The starting design was a nanobody (VHH) directed against an M48 family metallopeptidase from Rhodobacterales.

Target sequence: MSRQWGNCSPSGEIMINPHLVKAPRNCIDYVLIHELAHLRHHDHGSRFWNLVESTIPDWRPQKRKLDGMAEFLFVT

Starting nanobody: QVQLQESGGGLVQAGGSLRLSCAASGTTGITLYWGWYRQAPGKQREWVAGIIQTGSIMYADFVKGRFTISRDNAKNTVFLQMNSLKPEDTAVYYCNRLYASGGLGATPWGKGTQVTVSS

Predicted starting complex, target first:
């Protein structure tokens, strides 16, 4: 789901979907942290999620909000 | 319009410290993210550290507690305190800024600041 909202170049430069600016700020935080965490862990294993959770403990509600917004934005 | 200017680099002996600064001029938009990157000769630019709008911070693995990112939102400035420097830290250091000002924007790369660590 975060690939719909962002990704990183090989050098770690963050690229985000312009529509992300419309999301609540905690959601933007989550996307940025998610992409940065991939610079340390390549897959979505436990080490990746432990890093995300240690950095933004309430990440699950933010992901749920973004998943809902993605469905809306892509239909329209 | 918006430009980044890095400063604070120099020549330092291994084990020494430097404090880098990077200021954005131009618009007053809300900064979503500051990042520090570095590029050694013949290598790709690599991420060093990032700080997001709410203050959460992440570092590359090679930093290992030696560097500290910080910012001053009022001055649109990001800092990198570099301690325990090693010769392999020799590179041109760049900052990067993502911002919101009615829309999403990224500030073009600046000239960078040279850090040279002698053994």
């Amino acid at each position: 789901m975060s690939r719909q909202w962002g990704n990183c170049s090989p050098s770690g430069e963050i690229m985000i979907n312009p529509h992300l600016v419309k999301a609540p700020r905690n959601c933007i935080d989550y996307v940025l942290i998610h992409e940065l965490a991939h610079l340390r862990h390549h897959d979505h294993g436990s080490r990746f999620w432990n890093l995300v959770e240690s950095t933004i403990p309430d990440w699950r509600p933010q992901k749920r909000k973004l998943d809902g917004m993605a469905e809306f934005l892509f239909v329209t | 319009q918006v430009q980044l200017q890095e400063s604070g680099g120099g020549l330092v002996q291994a084990g020494g410290s430097l404090r880098l600064s990077c200021a954005a001029s131009g618009t007053t938009g809300i900064t979503l993210y500051w990042g520090w990157y570095r590029q050694a000769p013949g290598k790709q630019r690599e991420w060093v550290a990032g700080i997001i709008q709410t203050g959460s911070i992440m570092y590359a693995d090679f930093v290992k507690g030696r560097f500290t990112i910080s910012r001053d939102n009022a001055k649109n400035t990001v800092f990198l305190q570099m301690n325990s420097l090693k010769p392999e830290d020799t590179a041109v250091y760049y900052c990067n800024r993502l911002y919101a000002s009615g829309g999403l924007g990224a500030t073009p790369w600046g000239k960078g600041t040279q850090v040279t660590v002698s053994s």

All structures and binding outcomes here came from computational prediction rather than measurement. Residues are numbered sequentially along each chain, not by an antibody scheme.

The nanobody's CDR2 lay against the target's helices, with Ile52 on target Asp29, Leu32 and Ile33, and Met58 among target Ile33, Leu36, Ala37, Leu51 and Thr55. CDR1 Tyr33 and CDR3 Leu98 both met Ile14 on a target strand. In the framework, Tyr37 and Trp47 hydrogen-bonded to the target backbone at Gly12 and Ser11, and Asp61 formed a salt bridge with target Arg40.

## Trial 1: positions 52 and 104

Relative to the starting design, I52L with L104I was predicted to favor complex formation. In CDR2, Leu52 kept the partners of Ile52. In CDR3, Leu104 had rested on target Ile16 and Pro18, whereas Ile104 met Ile16, Leu20 and Val21, perhaps fitting this hydrophobic patch better. Binder Thr54 also gained a backbone hydrogen bond to target Asp29, and binder Ser56 bonded to the backbone of target Thr55. Both mutations were carried forward.

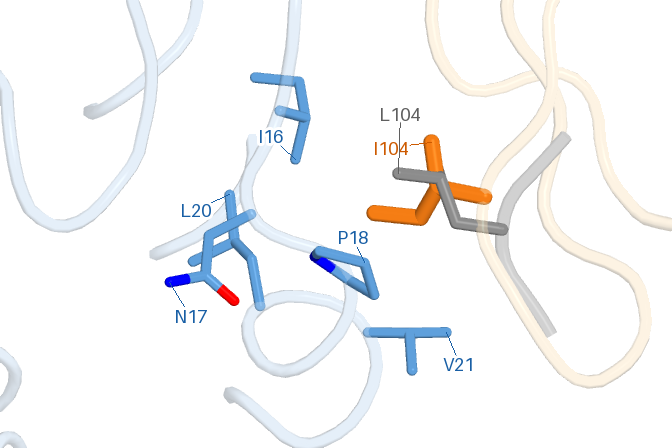
L104I near target Ile16, Pro18, Leu20 and Val21, with the old side chain gray, the new one orange and target residues blue. These views use one predicted model apiece and draw its polar contacts as dashes; only those that persist from model to model count as bonds in the text.

## Trial 2: positions 53 and 58

Once Q53K and M58Y were introduced into CDR2, the predicted interaction weakened sharply. Gln53 had lain against target Arg25 and Met58 in a largely hydrophobic pocket, but the variant could not be placed reliably. Charge repulsion from the arginine or crowding of the pocket could have been responsible. Both mutations were discarded.

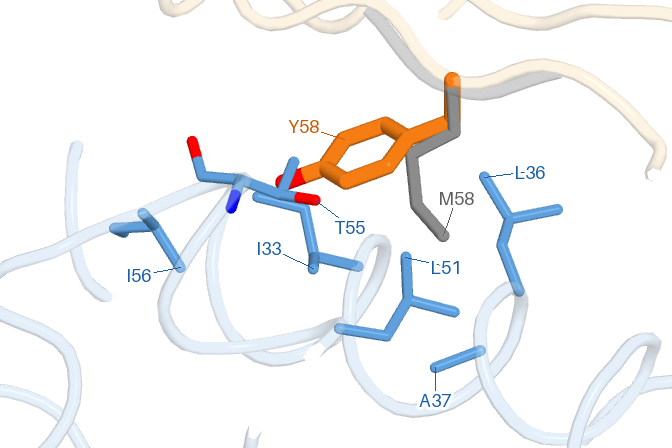
M58Y overlaid on the earlier design's pose, near target Ile33, Leu36, Ala37 and Leu51.

## Trial 3: positions 59 and 98

With Y59K and L98I, predicted affinity was essentially unaltered. Lys59 in CDR2 only grazed target Arg40, as the tyrosine had, and Ile98 preserved the hydrophobic contact with target Ile14. Neither was kept.

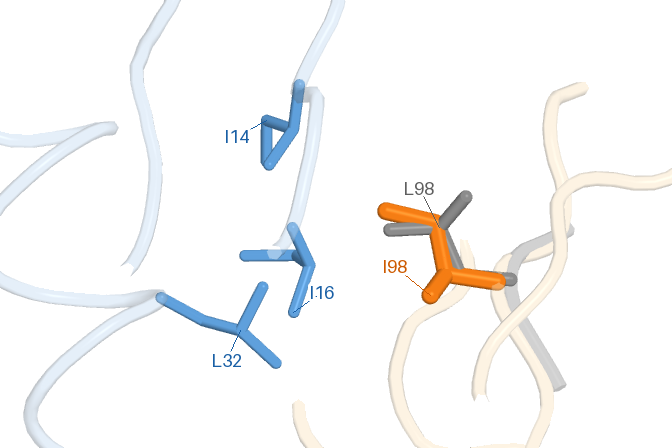
L98I near target Ile14, Ile16 and Leu32.

## Trial 4: positions 57 and 98

With I57R and L98H, the modelled association seemed to hold. CDR2 position 57 stayed marginal to target Thr55, while His98 touched target Ile16 as well as Ile14. Position 98 thus appeared to tolerate a small polar ring, but neither mutation was adopted.

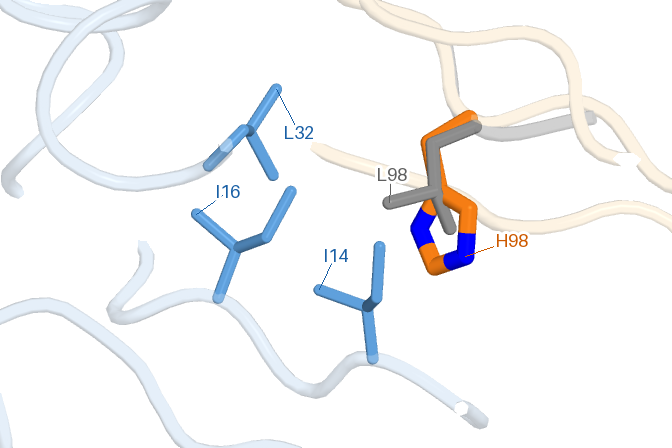
L98H near target Ile14, Ile16 and Leu32.

## Trial 5: positions 33 and 59

Relative to the best design so far, Y33W with Y59R was predicted to disfavor complex formation strongly. Trp33 still met target Ile14 and Leu36, and Arg59 remained peripheral to target Arg40. However, binder Thr54 lost its packing and backbone hydrogen bond with target Asp29, so the bulkier ring or the added charge may have shifted CDR2. The pair was rejected.

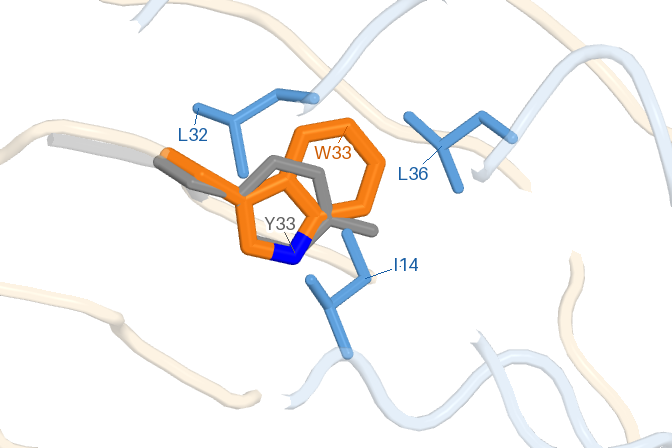
Y33W near target Ile14, Leu32 and Leu36.

## Trial 6: positions 54 and 58

Once T54H and M58Q were introduced, the computed interaction weakened greatly. Thr54 had touched target Arg25 and hydrogen-bonded to Asp29, whereas His54 scarcely reached the aspartate. Gln58 retained target Leu36 and Leu51 and bonded to Arg40, but gave up Ile33, Ala37 and Thr55, consistent with a polar amide suiting the pocket poorly. Neighboring CDR2 contacts also disappeared, and neither mutation was kept.

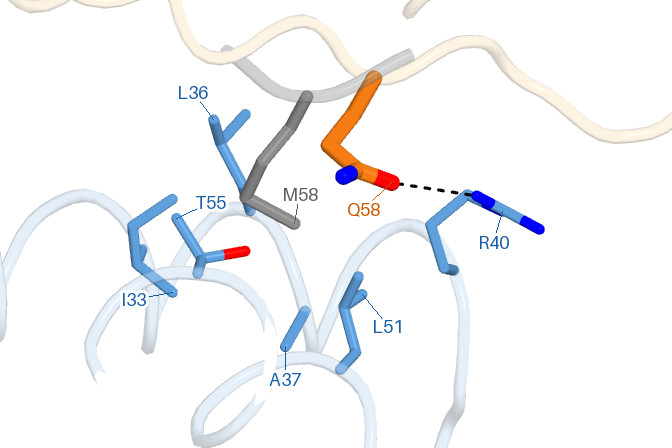
M58Q near target Ile33, Leu36, Ala37, Arg40, Leu51 and Thr55.

## Trial 7: positions 33 and 53

Y33F with Q53F compromised predicted affinity. Phe33 added target Leu32 to the tyrosine's partners, Ile14 and Leu36. Phe53 stayed on target Arg25 and made a backbone hydrogen bond to Asp29. These contacts did not explain the decline, although both mutations removed a polar group. The pair was dropped.

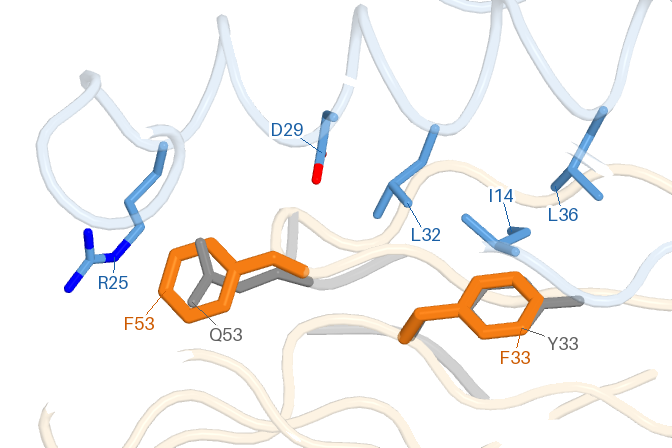
Y33F and Q53F near target Ile14, Arg25, Asp29, Leu32 and Leu36.

## Trial 8: position 59

With Y59F, the modelled association seemed to improve. Tyr59 had only brushed target Arg40, while Phe59 formed a backbone hydrogen bond with it. Removing the hydroxyl may have helped indirectly by letting this stretch of CDR2 settle. The variant became the best design so far.

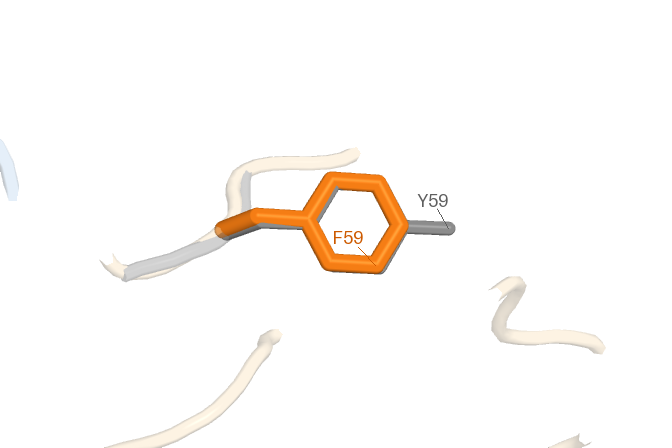
Y59F, with no target residue close enough to be drawn.

## Trial 9: positions 52 and 98

Relative to the best design so far, L52H with L98Y was predicted to disfavor complex formation heavily. The leucines had covered target Asp29, Leu32 and Ile33, and Ile14 and Ile16, respectively, but the variant had no dependable pose. A polar ring at 52 or a large one at 98 may have fitted these mostly aliphatic surfaces badly. Both were discarded.

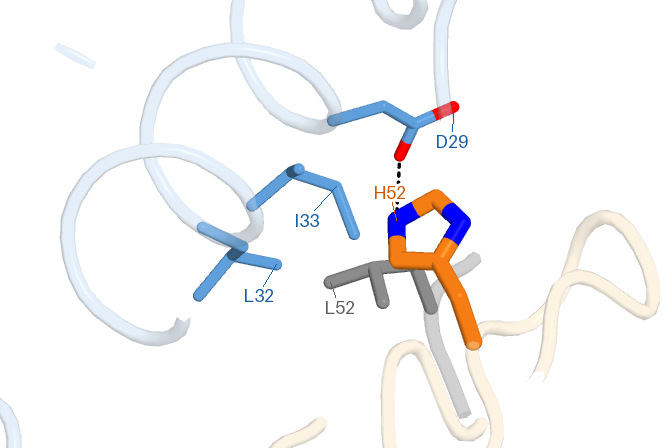
L52H near target Asp29, Leu32 and Ile33.

## Trial 10: positions 98 and 104

Once L98F and I104D were introduced, the predicted interaction weakened markedly. Phe98 kept target Ile14 and Ile16, but Asp104 made no lasting contact where the isoleucine had met target Ile16, Pro18 and Val21. Binder Thr54 also lost target Arg25 and its backbone bond to Asp29. A carboxylate facing a hydrophobic patch was a plausible cause, though its effect was not isolated. Neither mutation was retained.

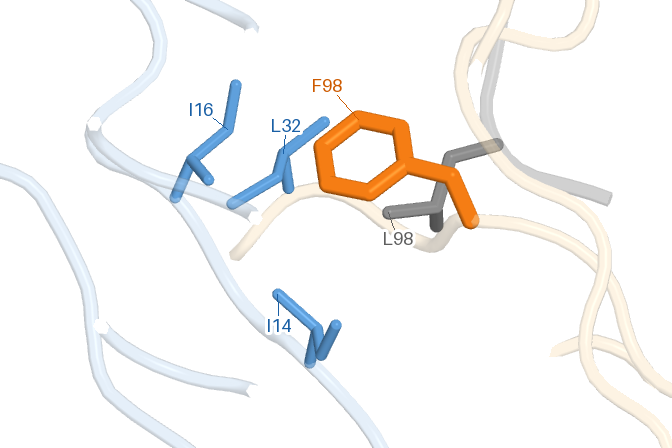
L98F near target Ile14, Ile16 and Leu32.

## Trial 11: position 58

M58Y alone severely compromised predicted affinity and was rejected. With methionine gone from the pocket around target Ile33, Leu36 and Leu51, no reliable pose emerged. This mutation could therefore account for trial 2 without Q53K. Together with the glutamine variant, it suggested that the pocket needed a side chain both flexible and nonpolar.

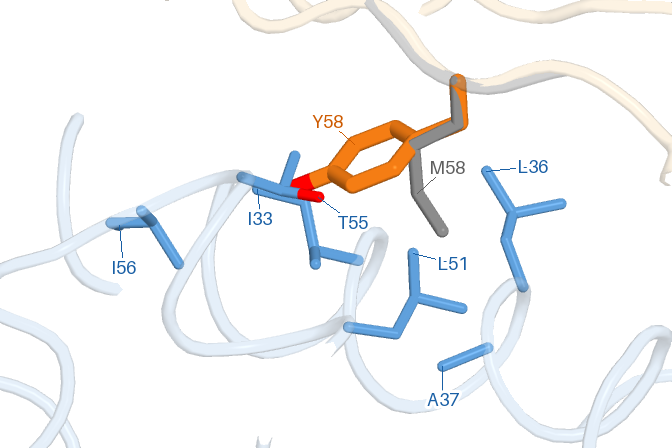
M58Y superimposed on the earlier design's pose, near target Ile33, Leu36, Ala37 and Thr55.

## Trial 12: positions 53 and 56

With Q53W and S56E, the modelled association seemed to deteriorate drastically. Gln53 had engaged target Arg25 and Asp29, and Ser56 the backbone of target Thr55, but the variant's placement was uncertain. Either larger side chain might have prevented CDR2 from seating, and both were dropped.

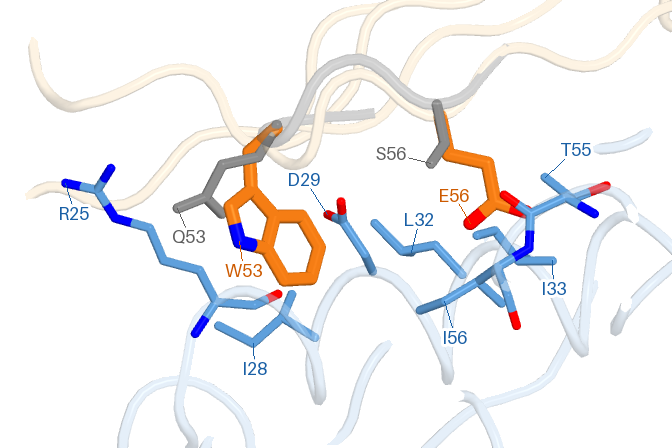
Q53W and S56E laid onto the earlier design's pose, near target Arg25, Asp29 and Thr55.

## Trial 13: positions 54 and 102

Relative to the best design so far, T54M with G102Y was predicted to favor complex formation. Met54 gave up the threonine's side-chain hydrogen bond to target Asp29, but kept the backbone bond and the packing on Arg25 and Asp29. CDR3 position 102 had no steady target contact before or after, while binder Ile104 regained target Leu20. Methionine may have lain well along the arginine's aliphatic stem, or tyrosine may have stiffened CDR3. Both were carried forward.

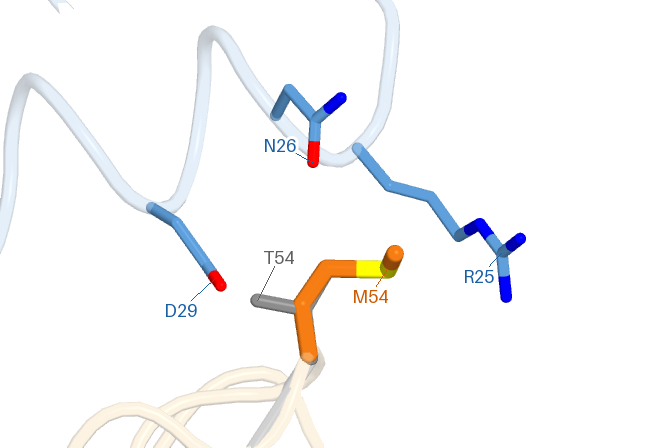
T54M near target Arg25, Asn26 and Asp29.

## Trial 14: positions 52 and 104

Once L52I and I104G were introduced, the computed interaction weakened substantially. Ile52 kept the leucine's partners, but Gly104, lacking a side chain, left target Ile16 and Leu20 and hardly reached Val21. Binder Gln53 and Met54 also lost their backbone bonds to target Asp29, despite some new contacts elsewhere. The pair was rejected.

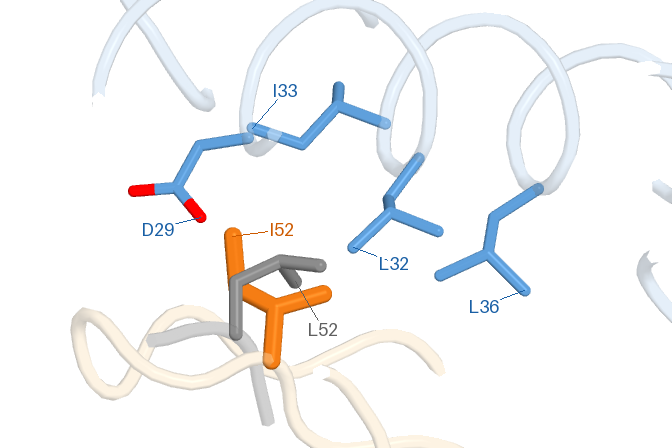
L52I near target Asp29, Leu32, Ile33 and Leu36.

## Trial 15: position 52

L52I alone compromised predicted affinity, though less than in trial 14, implying that the glycine had added its own cost. Ile52 still met target Asp29, Leu32 and Ile33, but the neighboring backbone bonds to Asp29 vanished again, as did the contact of binder Met54 with target Arg25. Isoleucine's branch close to the backbone may have displaced the loop. Leu52 was retained.

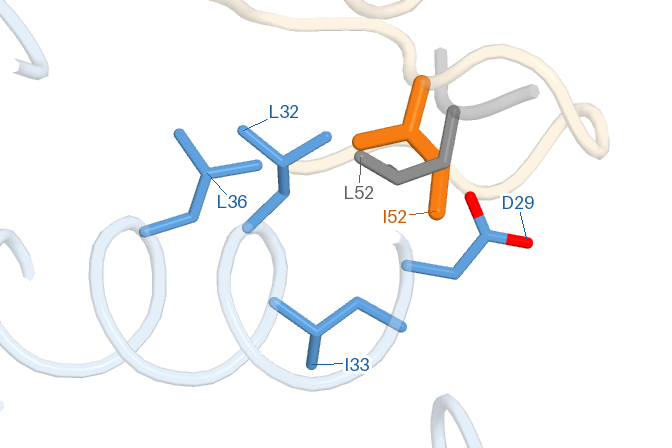
L52I alone, beside target Asp29, Leu32, Ile33 and Leu36.

## Trial 16: position 57

With I57R, the modelled association seemed to hold. Both side chains only skimmed target Thr55, which probably explained why the added charge mattered little. The mutation was not adopted.

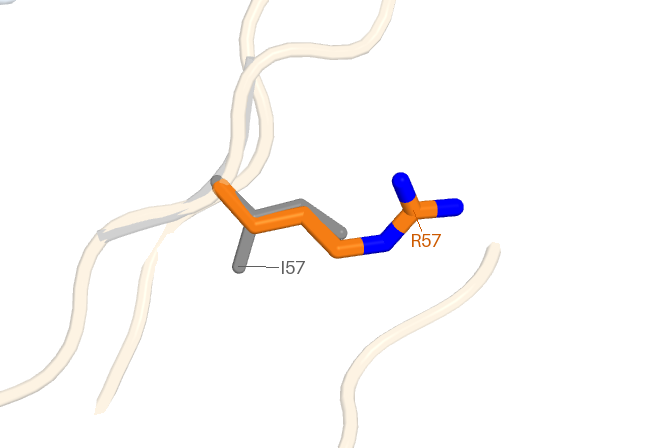
I57R, with no target residue near enough to be drawn.

## Trial 17: positions 33 and 101

Relative to the best design so far, Y33W with S101P was predicted to disfavor complex formation. Trp33 added target Leu32 to Ile14 and Leu36, while Pro101 in CDR3 lost the serine's faint contact with target Val21. Binder Ile104 traded target Leu20 for Pro18, and binder Trp109 lost a hydrogen bond to target Glu13. Either the larger ring or the rigid proline could have moved CDR3, and neither was kept.

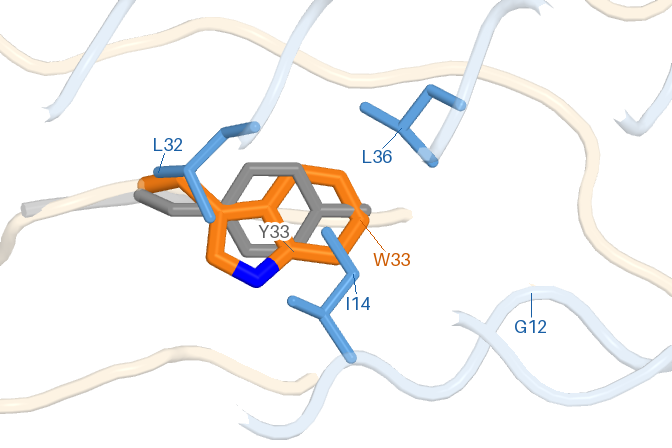
Y33W near target Gly12, Ile14, Leu32 and Leu36.

## The final design and the target's preferences

The best design overall came from trial 13 and carried I52L, T54M, Y59F, G102Y and L104I. Its interface was modelled with confidence, and it was predicted to bind far better than the starting design.

Final nanobody: QVQLQESGGGLVQAGGSLRLSCAASGTTGITLYWGWYRQAPGKQREWVAGILQMGSIMFADFVKGRFTISRDNAKNTVFLQMNSLKPEDTAVYYCNRLYASYGIGATPWGKGTQVTVSS

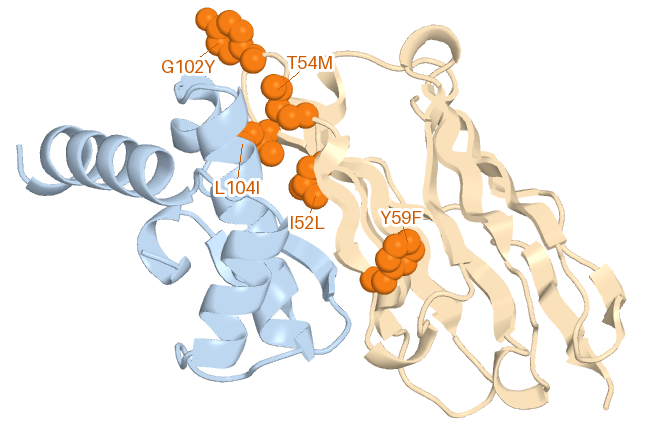
The whole final complex, with the target pale blue, the binder pale orange and side chains that differ from the start as orange spheres.

The predictions favored nonpolar, nonaromatic side chains at the main binder anchors: methionine at 58 in the pocket around target Ile33, Leu36 and Leu51, leucine at 52 against target Leu32 and Ile33, and isoleucine at 104 on target Ile16, Leu20 and Val21. They also favored a CDR2 that kept Gln53 and Met54 against target Arg25, with backbone bonds to Asp29, and phenylalanine over tyrosine at 59. Binder Tyr37, Trp47 and Asp61 supplied framework contacts but were never varied, while position 57 tolerated a charge and 98 accepted isoleucine or histidine.

The clearest substitutions to avoid, according to the predictions, were tyrosine at 58, isoleucine at 52 and glycine at 104. Variants that replaced Tyr33, Gln53 or Ser56, or that carried histidine at 52 or 54, glutamine at 58, a large aromatic at 98 or aspartate at 104, also had weaker predicted binding, although each of these changes was tested only alongside another mutation.